Target, the Peptidase A1 domain-containing protein from Ancylostoma (possibly one domain of it): MNGVRAAITGAGNVYGGEITYGGRDMQHCDHLIVYHNITLATYWQFKIHNFTSGDFSATSVLWVAMSDTVSPFIGAPVAIAEAIAKQFDANYNAEDDKYYINCNAKPTFVFGIGLDKYTIDPVNLVIEIREGECILALSGYHAPYWGPNWVFGIPFIRQYCNTYDVANKRIGFSKSRQN
Starting design, a minibinder of 77 residues: MNKDGKMHVAGFLYKEPGKKKKHFSIFDMDDEEQIRDAKKLEQKIKNKELILIKAAKNVYAKDFNEALEIAYKKVDQ

A model of the two together, with the target as the first chain:
Amino acid sequence: MNGVRAAITGAGNVYGGEITYGGRDMQHCDHLIVYHNITLATYWQFKIHNFTSGDFSATSVLWVAMSDTVSPFIGAPVAIAEAIAKQFDANYNAEDDKYYINCNAKPTFVFGIGLDKYTIDPVNLVIEIREGECILALSGYHAPYWGPNWVFGIPFIRQYCNTYDVANKRIGFSKSRQN
Amino acid sequence: MNKDGKMHVAGFLYKEPGKKKKHFSIFDMDDEEQIRDAKKLEQKIKNKELILIKAAKNVYAKDFNEALEIAYKKVDQ
Repeated sequence: MNGVRAAITGAGNVYGGEITYGGRDMQHCDHLIVYHNITLATYWQFKIHNFTSGDFSATSVLWVAMSDTVSPFIGAPVAIAEAIAKQFDANYNAEDDKYYINCNAKPTFVFGIGLDKYTIDPVNLVIEIREGECILALSGYHAPYWGPNWVFGIPFIRQYCNTYDVANKRIGFSKSRQN
Repeated sequence: MNKDGKMHVAGFLYKEPGKKKKHFSIFDMDDEEQIRDAKKLEQKIKNKELILIKAAKNVYAKDFNEALEIAYKKVDQ
């Protein structure tokens, strides 16, 4: 089973049994790649242990995230998504399932993965969908009973190049050199 | 998971003295390492290194995602 189907359709570089995707310019990923073991080979899932945004932090060693090159948002456990929305005065619209936020808001999402921290900057979290109307790139994710608690979609993949190392069953993250 | 196939977790909402930032930690109470980690957190609260806002102990649910939602709702008054 190949859990990189979506990544392959959008992959930038393929060499040495690895596929790298993401960043602003896929050809300018930093050479330093930090690797983490995957927990389910067919879905590019890996453990995370902390989430921090503003004055809120949450920790669980049970959390599993999935890298998803086609998801437009960061998927978070519903309660955590609501906590984030509350902190940034974002308003949930049930008709389109989006959190509307002030366009001048500067949220950051920081994830603890292994011994490293990964930050998504406001430019990748606040999306202007119409003049003067912005949404937070966040959704409440209803995980399957076996599945991940978090989905690392486009906002994360724009921030970091994702390297899918099939042979070694690990996922790598590196900075964009132009960032 | 326990014998009944249910998740058993404890969740804690707490802060550092003098700090605004709130921390939420959740532990699998059927896992020996996580029980030890929860006890370490409780000891820091007893020692006044951390200030407990609210705890949700003995939360049971069909899976971890449900347990997380229940635990967080209980501590986020």

Peptidase A1 proteins are the pepsin-like family of aspartic proteases. Every verdict on binding here is a prediction drawn from a modelled interface, and the structures are computed too; nothing has been measured.

The site on the target has three parts. The first is an edge running from T52 to S60, with G54 and D55 in a loop and F56 to S60 in a strand, followed by the loop residues V61, L62 and W63. The second is P77 and the helix after it, with V78, A79, A83 and K86. The third is a group of loop residues, H142, A143, Y145 and N149.

The binder meets the first part with a strand of its own. The backbones of its K22, F24 and I26 hydrogen-bond to the backbones of the target's D55, S57 and T59, while the side chains of F24 and I26 rest on A58 and S60. Just before that strand, K20 forms a salt bridge with D55, and K21 also lies against D55. H23 sits over S57. On the binder's first helix, Q34 covers V61 and L62. Its second helix spans the rest: F64 contacts L62, W63 and N149, N65 hydrogen-bonds to N149, L68 meets W63 and P77, E69 reaches V78 and A79, and Y72 lies across F56, A79 and A83. This is the first working design.

## E69W

The mutation replaces an acidic side chain on the binder's second helix with a large aromatic one. In the working design, E69 hydrogen-bonds to the backbone of the target's V78 and A79 and also rests against both residues. Tryptophan offers far more hydrophobic surface but cannot carry the carboxylate's two oxygens to that backbone.

Computed binding goes down sharply, and the working design keeps E69. The model settles on no trustworthy placement for the mutant, so there are no new contacts to read. A likely reason is that the bulky ring cannot replace the polar interaction with the start of the target's helix.

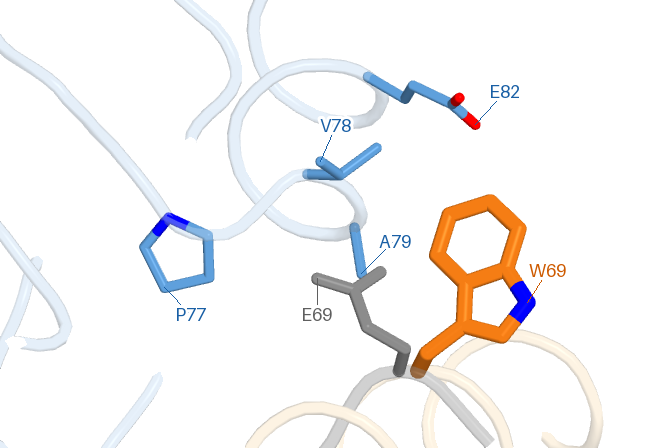
Close-up of E69W, with the old side chain in gray, the new one in orange and the target's P77, V78, A79 and E82 in blue. In every panel, a dashed line is a polar contact in that particular model; a bond that most other predictions lack is treated as absent in the text.

## Q34I

Here the binder's first helix exchanges a neutral polar side chain for a branched hydrophobic one. Q34 lies against V61 and L62, two hydrophobic residues in the target's loop, and has no hydrogen bond to the target in the model. Isoleucine is a little smaller and purely greasy, which on paper resembles its neighbors.

For this mutant, computed binding goes down by a large margin, so Q34 stays in the working design. The prediction gives no reliable pose. The listed contacts do not explain the result: hydrophobic matching alone would have suggested something milder.

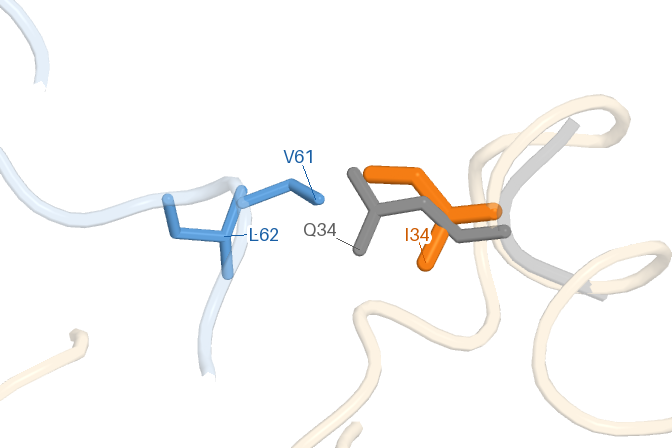
Close-up of Q34I, showing the target's V61 and L62.

## F64M

F64 sits near the start of the binder's second helix, where its ring contacts the target's L62, W63 and N149. The mutation brings in methionine, which is also hydrophobic and fairly long, but flexible and without an aromatic ring.

Computed binding again goes down a long way. The working design is unchanged, and the mutant's position on the target is left uncertain. Since methionine keeps much of the hydrophobic character, the inference is that the flat, rigid ring matters beside L62 and W63.

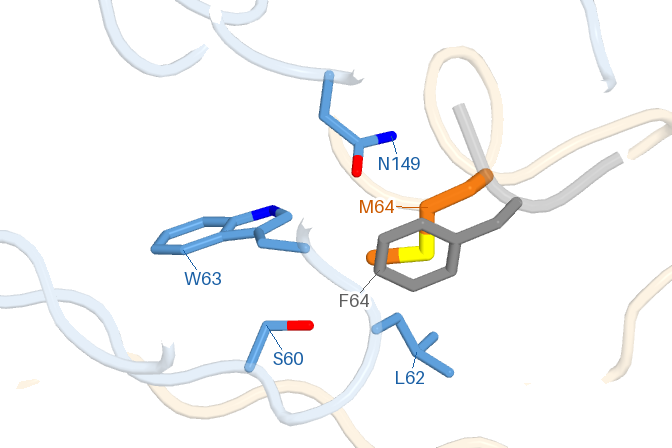
Close-up of F64M, showing the target's S60, L62, W63 and N149.

## F64A

The same position is cut back further in this mutant. Alanine keeps only a methyl group where the phenylalanine ring had covered L62, W63 and N149, so most of the side chain's surface is removed while the helix itself should tolerate the change.

The outcome is a large fall: computed binding goes down and F64 is retained. No dependable arrangement of the complex emerges. Losing the ring probably leaves the hydrophobic L62 and W63 poorly covered, which agrees with the methionine mutant.

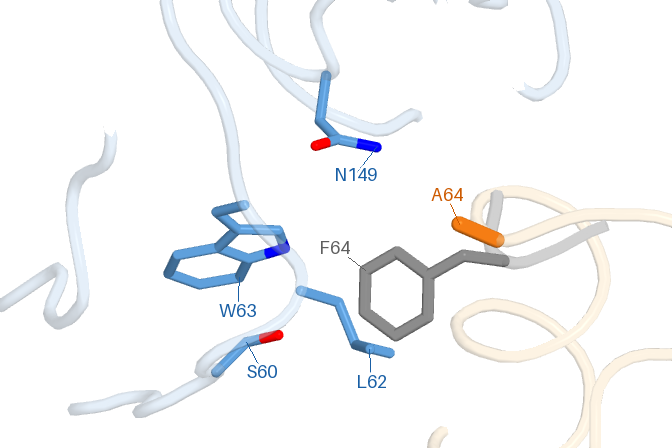
Close-up of F64A, showing the target's S60, L62, W63 and N149.

## K21L

This mutation lies in the binder's loop just ahead of its interface strand. K21 rests against the target's D55, an acidic residue, although only the neighboring K20 is modelled in a salt bridge with it. Leucine gives up the positive charge and offers a compact hydrophobic side chain in its place.

Computed binding goes up plainly, and the mutant becomes the working design. L21 still touches D55 and now reaches F56 as well. The gain plausibly comes from hydrophobic contact with that aromatic residue, which appears to be worth more here than a second lysine near D55.

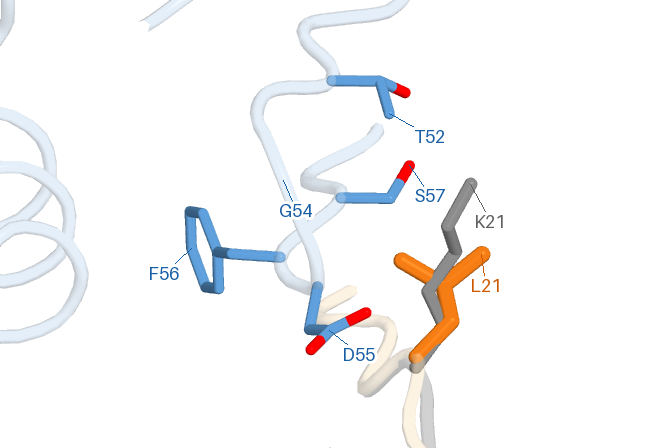
Close-up of K21L, showing the target's T52, G54, D55, F56 and S57.

## L68A

L68 is in the middle of the binder's second helix. In the current working design its side chain contacts the target's P77. The mutation to alanine stays hydrophobic but shortens the side chain considerably, testing how much the volume counts.

With this mutant, computed binding goes down heavily, and the working design keeps L68. The model offers no pose that can be relied on. Alanine is probably too small to fill the space next to P77.

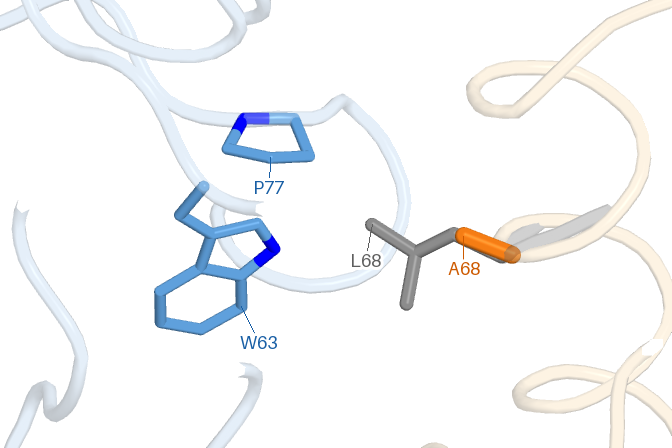
Close-up of L68A, with the variant laid onto the earlier design's pose and the target's W63 and P77 shown.

## Q34K

The first helix is revisited with a different kind of side chain. Q34 still covers V61 and L62 on the target. Lysine is longer than glutamine and remains polar, but it adds a positive charge at the tip.

Computed binding goes down, and the drop is large; glutamine remains. Once more the mutant is left without a convincing placement. A charge held near two hydrophobic residues is a likely cost. Isoleucine failed here too, so neither added charge nor plain greasiness substitutes for glutamine in the predictions.

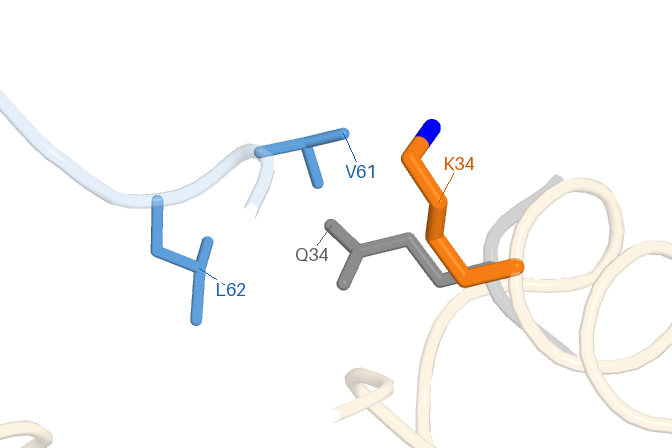
Close-up of Q34K, showing the target's V61 and L62.

## I26Q

I26 is at the far end of the binder's interface strand. Its backbone hydrogen-bonds with the backbone of the target's T59, and its side chain lies on S60. Glutamine would leave the backbone groups in place while making the side chain polar.

The mutant fares far worse, with computed binding going down steeply, and I26 is kept. No firm pose is available to show whether the strand pairing survives. The probable cause is the loss of a hydrophobic side chain at this point in the strand, even though the residue it touches, S60, is itself polar.

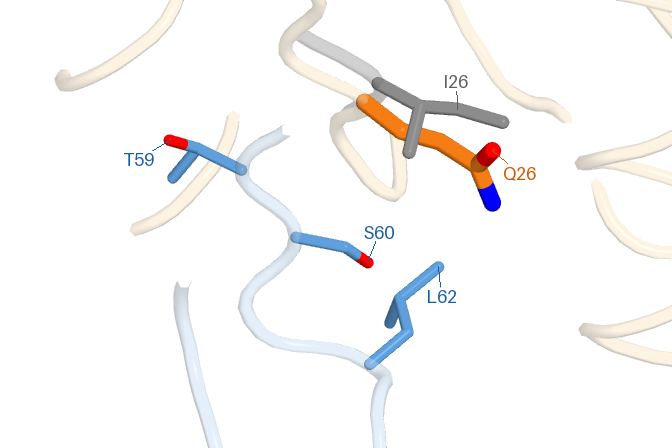
Close-up of I26Q, showing the target's T59, S60 and L62.

## L21N

The mutation returns to the loop before the strand, where L21 now contacts D55 and F56 of the target. Asparagine is polar and uncharged, shorter in reach than the original lysine, and lacks leucine's hydrophobic surface.

Computed binding goes down strongly, so L21 stays. This time the complex can be read: N21 touches D55 but no longer F56. Elsewhere, H23 exchanges its packing on S57 for a hydrogen bond to it, and L68 gains contact with W63. Those gains evidently do not compensate, and the lost contact with F56 is the most likely reason.

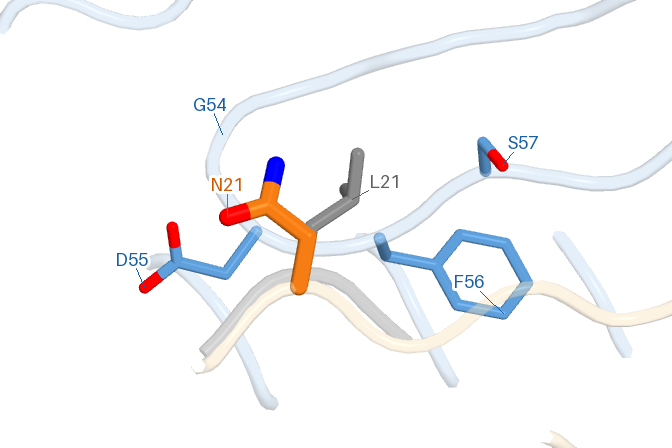
Close-up of L21N, showing the target's G54, D55, F56 and S57.

## I26S

Position 26 is tried again, with a smaller polar residue. I26 contributes a backbone hydrogen bond with T59 and side-chain contact with S60. Serine keeps the backbone but has little bulk and a hydroxyl group.

Computed binding goes down by a wide margin, and isoleucine remains in the working design. The mutant's pose is again not dependable. Serine and glutamine differ in size but share polarity, so the two results together suggest that this position calls for a hydrophobic side chain.

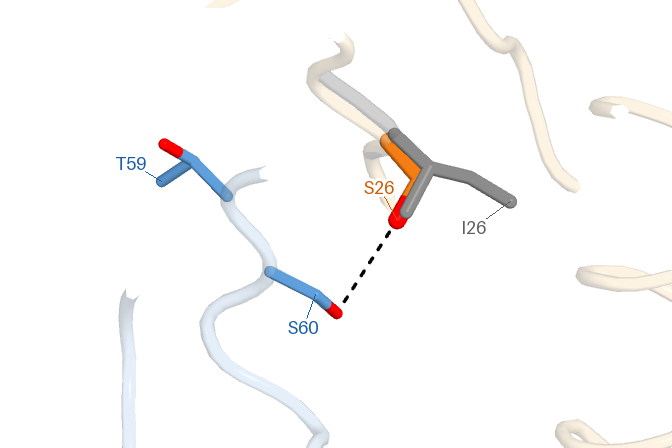
Close-up of I26S, showing the target's T59 and S60.

## F24L

F24 is at the center of the binder's strand. Its backbone pairs with S57 and T59 of the target, and in the working design its ring contacts F56 and A58. Leucine preserves the hydrophobic character but is smaller and not aromatic.

This mutant loses heavily: computed binding goes down and F24 is retained. The modelling does not converge on a credible interface. The ring's extra surface, set against F56 and A58, is the likely difference.

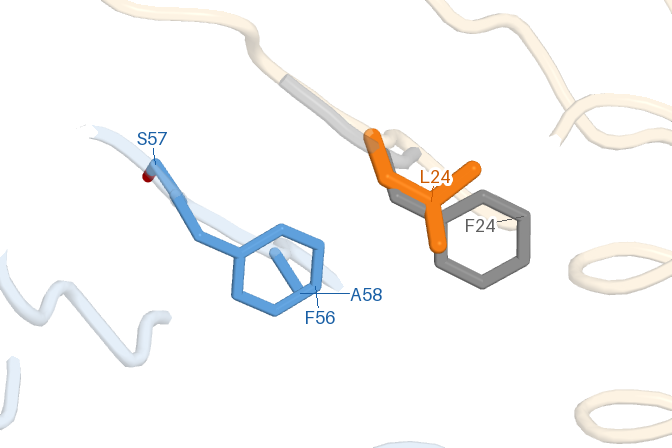
Close-up of F24L, showing the target's F56, S57 and A58.

## L21P

A third replacement is made at position 21. L21 touches the target's D55 and F56 from the loop. Proline is also nonpolar, but its side chain closes back onto the backbone, making it rigid and shorter in reach.

Computed binding goes down greatly, and leucine holds its place. There is no trustworthy pose to compare. Proline's stiffness, its reduced reach toward F56, or both may be responsible; the model does not separate them.

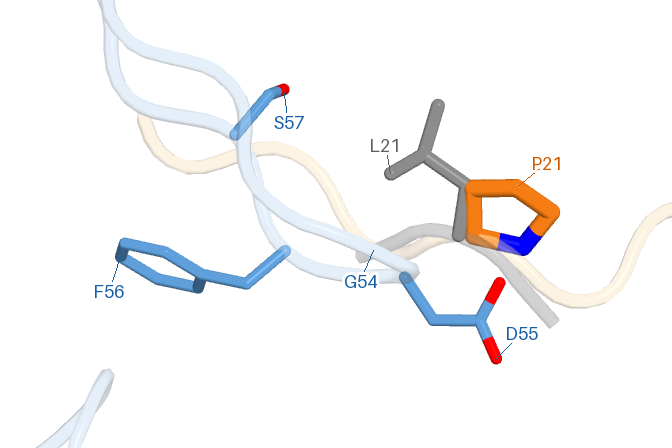
Close-up of L21P, showing the target's G54, D55, F56 and S57.

## E69Q

Back on the second helix, E69 hydrogen-bonds to the backbone of V78 and A79 and rests against both. Glutamine has nearly the same size and shape, and it can still hydrogen-bond, but it carries no negative charge.

Computed binding holds level. With no advantage to adopt, the working design keeps E69. Q69 still lies against V78 and A79, though its hydrogen bond now goes only to the backbone of A79. Beside the tryptophan result, this suggests that a polar side chain of this size matters more than its charge.

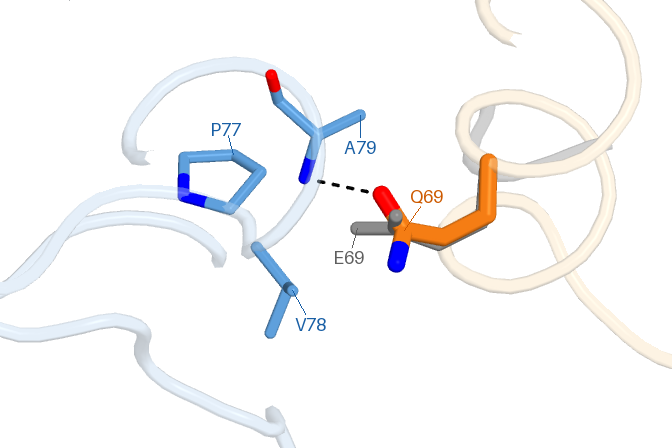
Close-up of E69Q, showing the target's P77, V78 and A79.

## H23T

H23 lies in the binder's interface strand, with its side chain over the target's S57. The mutation installs threonine, which is smaller, carries a hydroxyl and is branched close to the backbone, a shape that commonly suits strands.

Computed binding goes up plainly, and the mutant is the new working design. T23 keeps the contact with S57. Nearby, S25 gains a hydrogen bond to T59 and L68 gains contact with W63, while F24 loses its contact with F56. The improvement may come from a side chain better suited to the strand, since the direct contact is little changed.

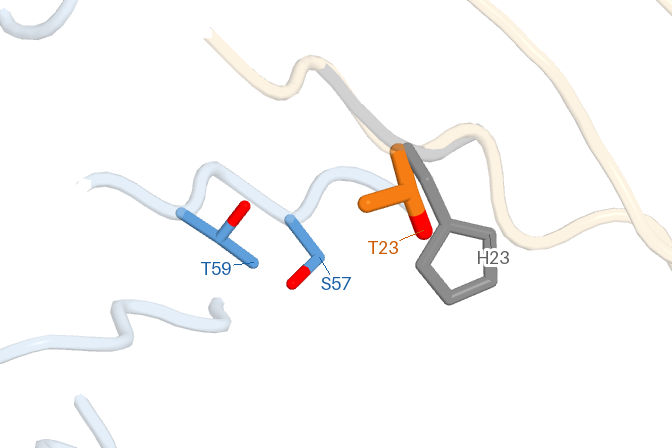
Close-up of H23T, showing the target's S57 and T59.

## T23A

The same strand position is now trimmed. T23 covers S57 on the target; alanine removes the hydroxyl and one methyl group, leaving a small nonpolar stub.

Computed binding goes down sharply, so threonine is kept. A23 makes only marginal contact with S57, and K20 loses its contact with D55. The most likely explanation is that alanine is too small to cover S57.

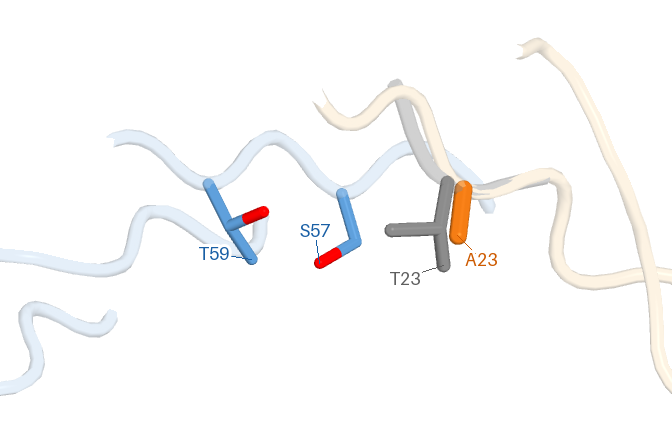
Close-up of T23A, showing the target's S57 and T59.

## N65Y

N65 faces the target's third region from the second helix, where it hydrogen-bonds to N149. Tyrosine is much larger and aromatic, with a hydroxyl at the end of its ring.

Computed binding is essentially unmoved, and the working design retains N65. Y65 gives up the hydrogen bond to N149 and lies against H142 instead. One contact seems to have been traded for another of similar worth.

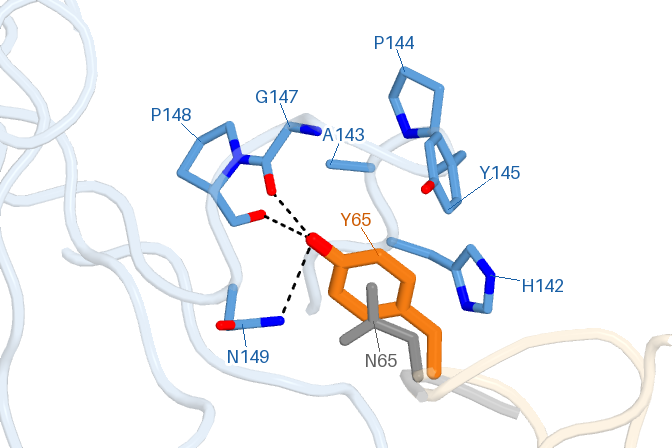
Close-up of N65Y, showing the target's H142, A143, P144, Y145, G147, P148 and N149.

## N65S

The last mutation at this position goes the other way in size. N65 still hydrogen-bonds to N149 in the working design, and serine is small, with a short hydroxyl side chain.

Computed binding goes up plainly, and the mutant becomes the working design. S65 has only slight contact with H142 and A143, and the hydrogen bond to N149 is gone. The contacts do not explain the gain; at most, they suggest that the bond to N149 was not essential.

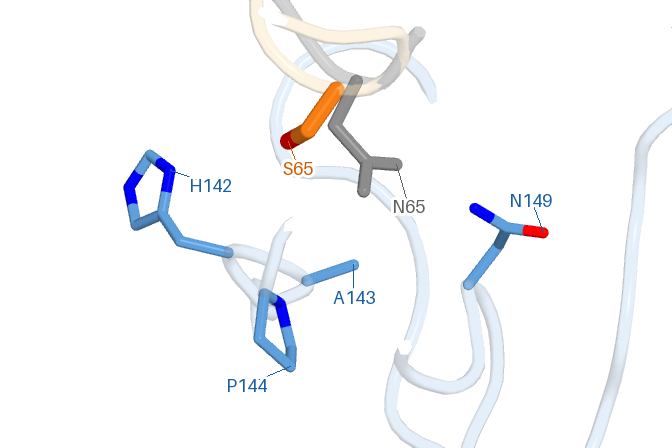
Close-up of N65S, showing the target's H142, A143, P144 and N149.

## The final design

The best design overall is this last mutant, which carries K21L, H23T and N65S. Its computed binding is far above that of the starting design, and its predicted interface is a confident one.

Final design: MNKDGKMHVAGFLYKEPGKKLKTFSIFDMDDEEQIRDAKKLEQKIKNKELILIKAAKNVYAKDFSEALEIAYKKVDQ

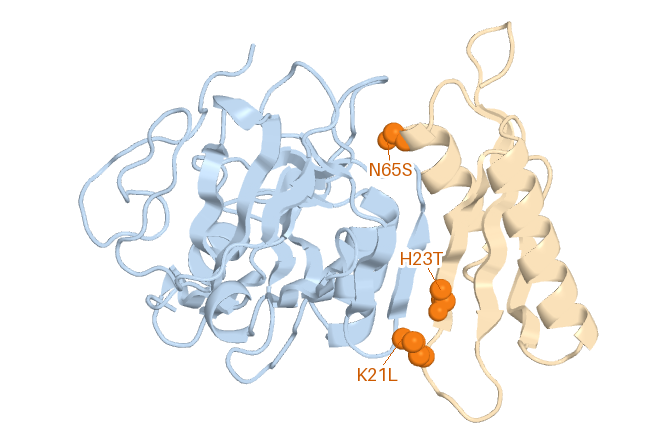
The whole final complex, with the target in pale blue, the binder in pale orange and the side chains that differ from the start as orange spheres.

## What this target wants from a binder

The predictions favor a strand laid along the target's D55 to S60 edge, its backbone paired with D55, S57 and T59. Within that strand, position 24 favors phenylalanine, as leucine falls far short beside F56 and A58. Position 26 favors a hydrophobic residue, since both polar replacements do badly. Position 23 favors threonine over histidine, and alanine appears too small.

In the loop before the strand, position 21 favors leucine, which reaches F56 as well as D55. Lysine is weaker there, and asparagine and proline are much worse. One lysine, K20, still lies near the acidic D55 in the final design, but no mutation tests it.

On the second helix, position 64 favors an aromatic ring against L62 and W63, and position 68 favors leucine's bulk near W63 and P77. Position 69 favors a polar side chain that can hydrogen-bond to the backbone at the start of the target's helix. Glutamate and glutamine are predicted to serve about equally well, while tryptophan is not tolerated. Y72, across F56, A79 and A83, looks well placed but is untested.

Two positions call for more caution. At 34, glutamine outperforms both isoleucine and lysine, though its contacts with V61 and L62 do not fully show why. At 65, serine is favored over asparagine and tyrosine, for reasons the model leaves open; adding size or keeping the bond to N149 brings no predicted advantage.

Overall, the predictions advise against shrinking the hydrophobic side chains that cover F56, L62, W63 and P77, against putting polar groups at position 26, and against assuming that more contacts always mean stronger binding.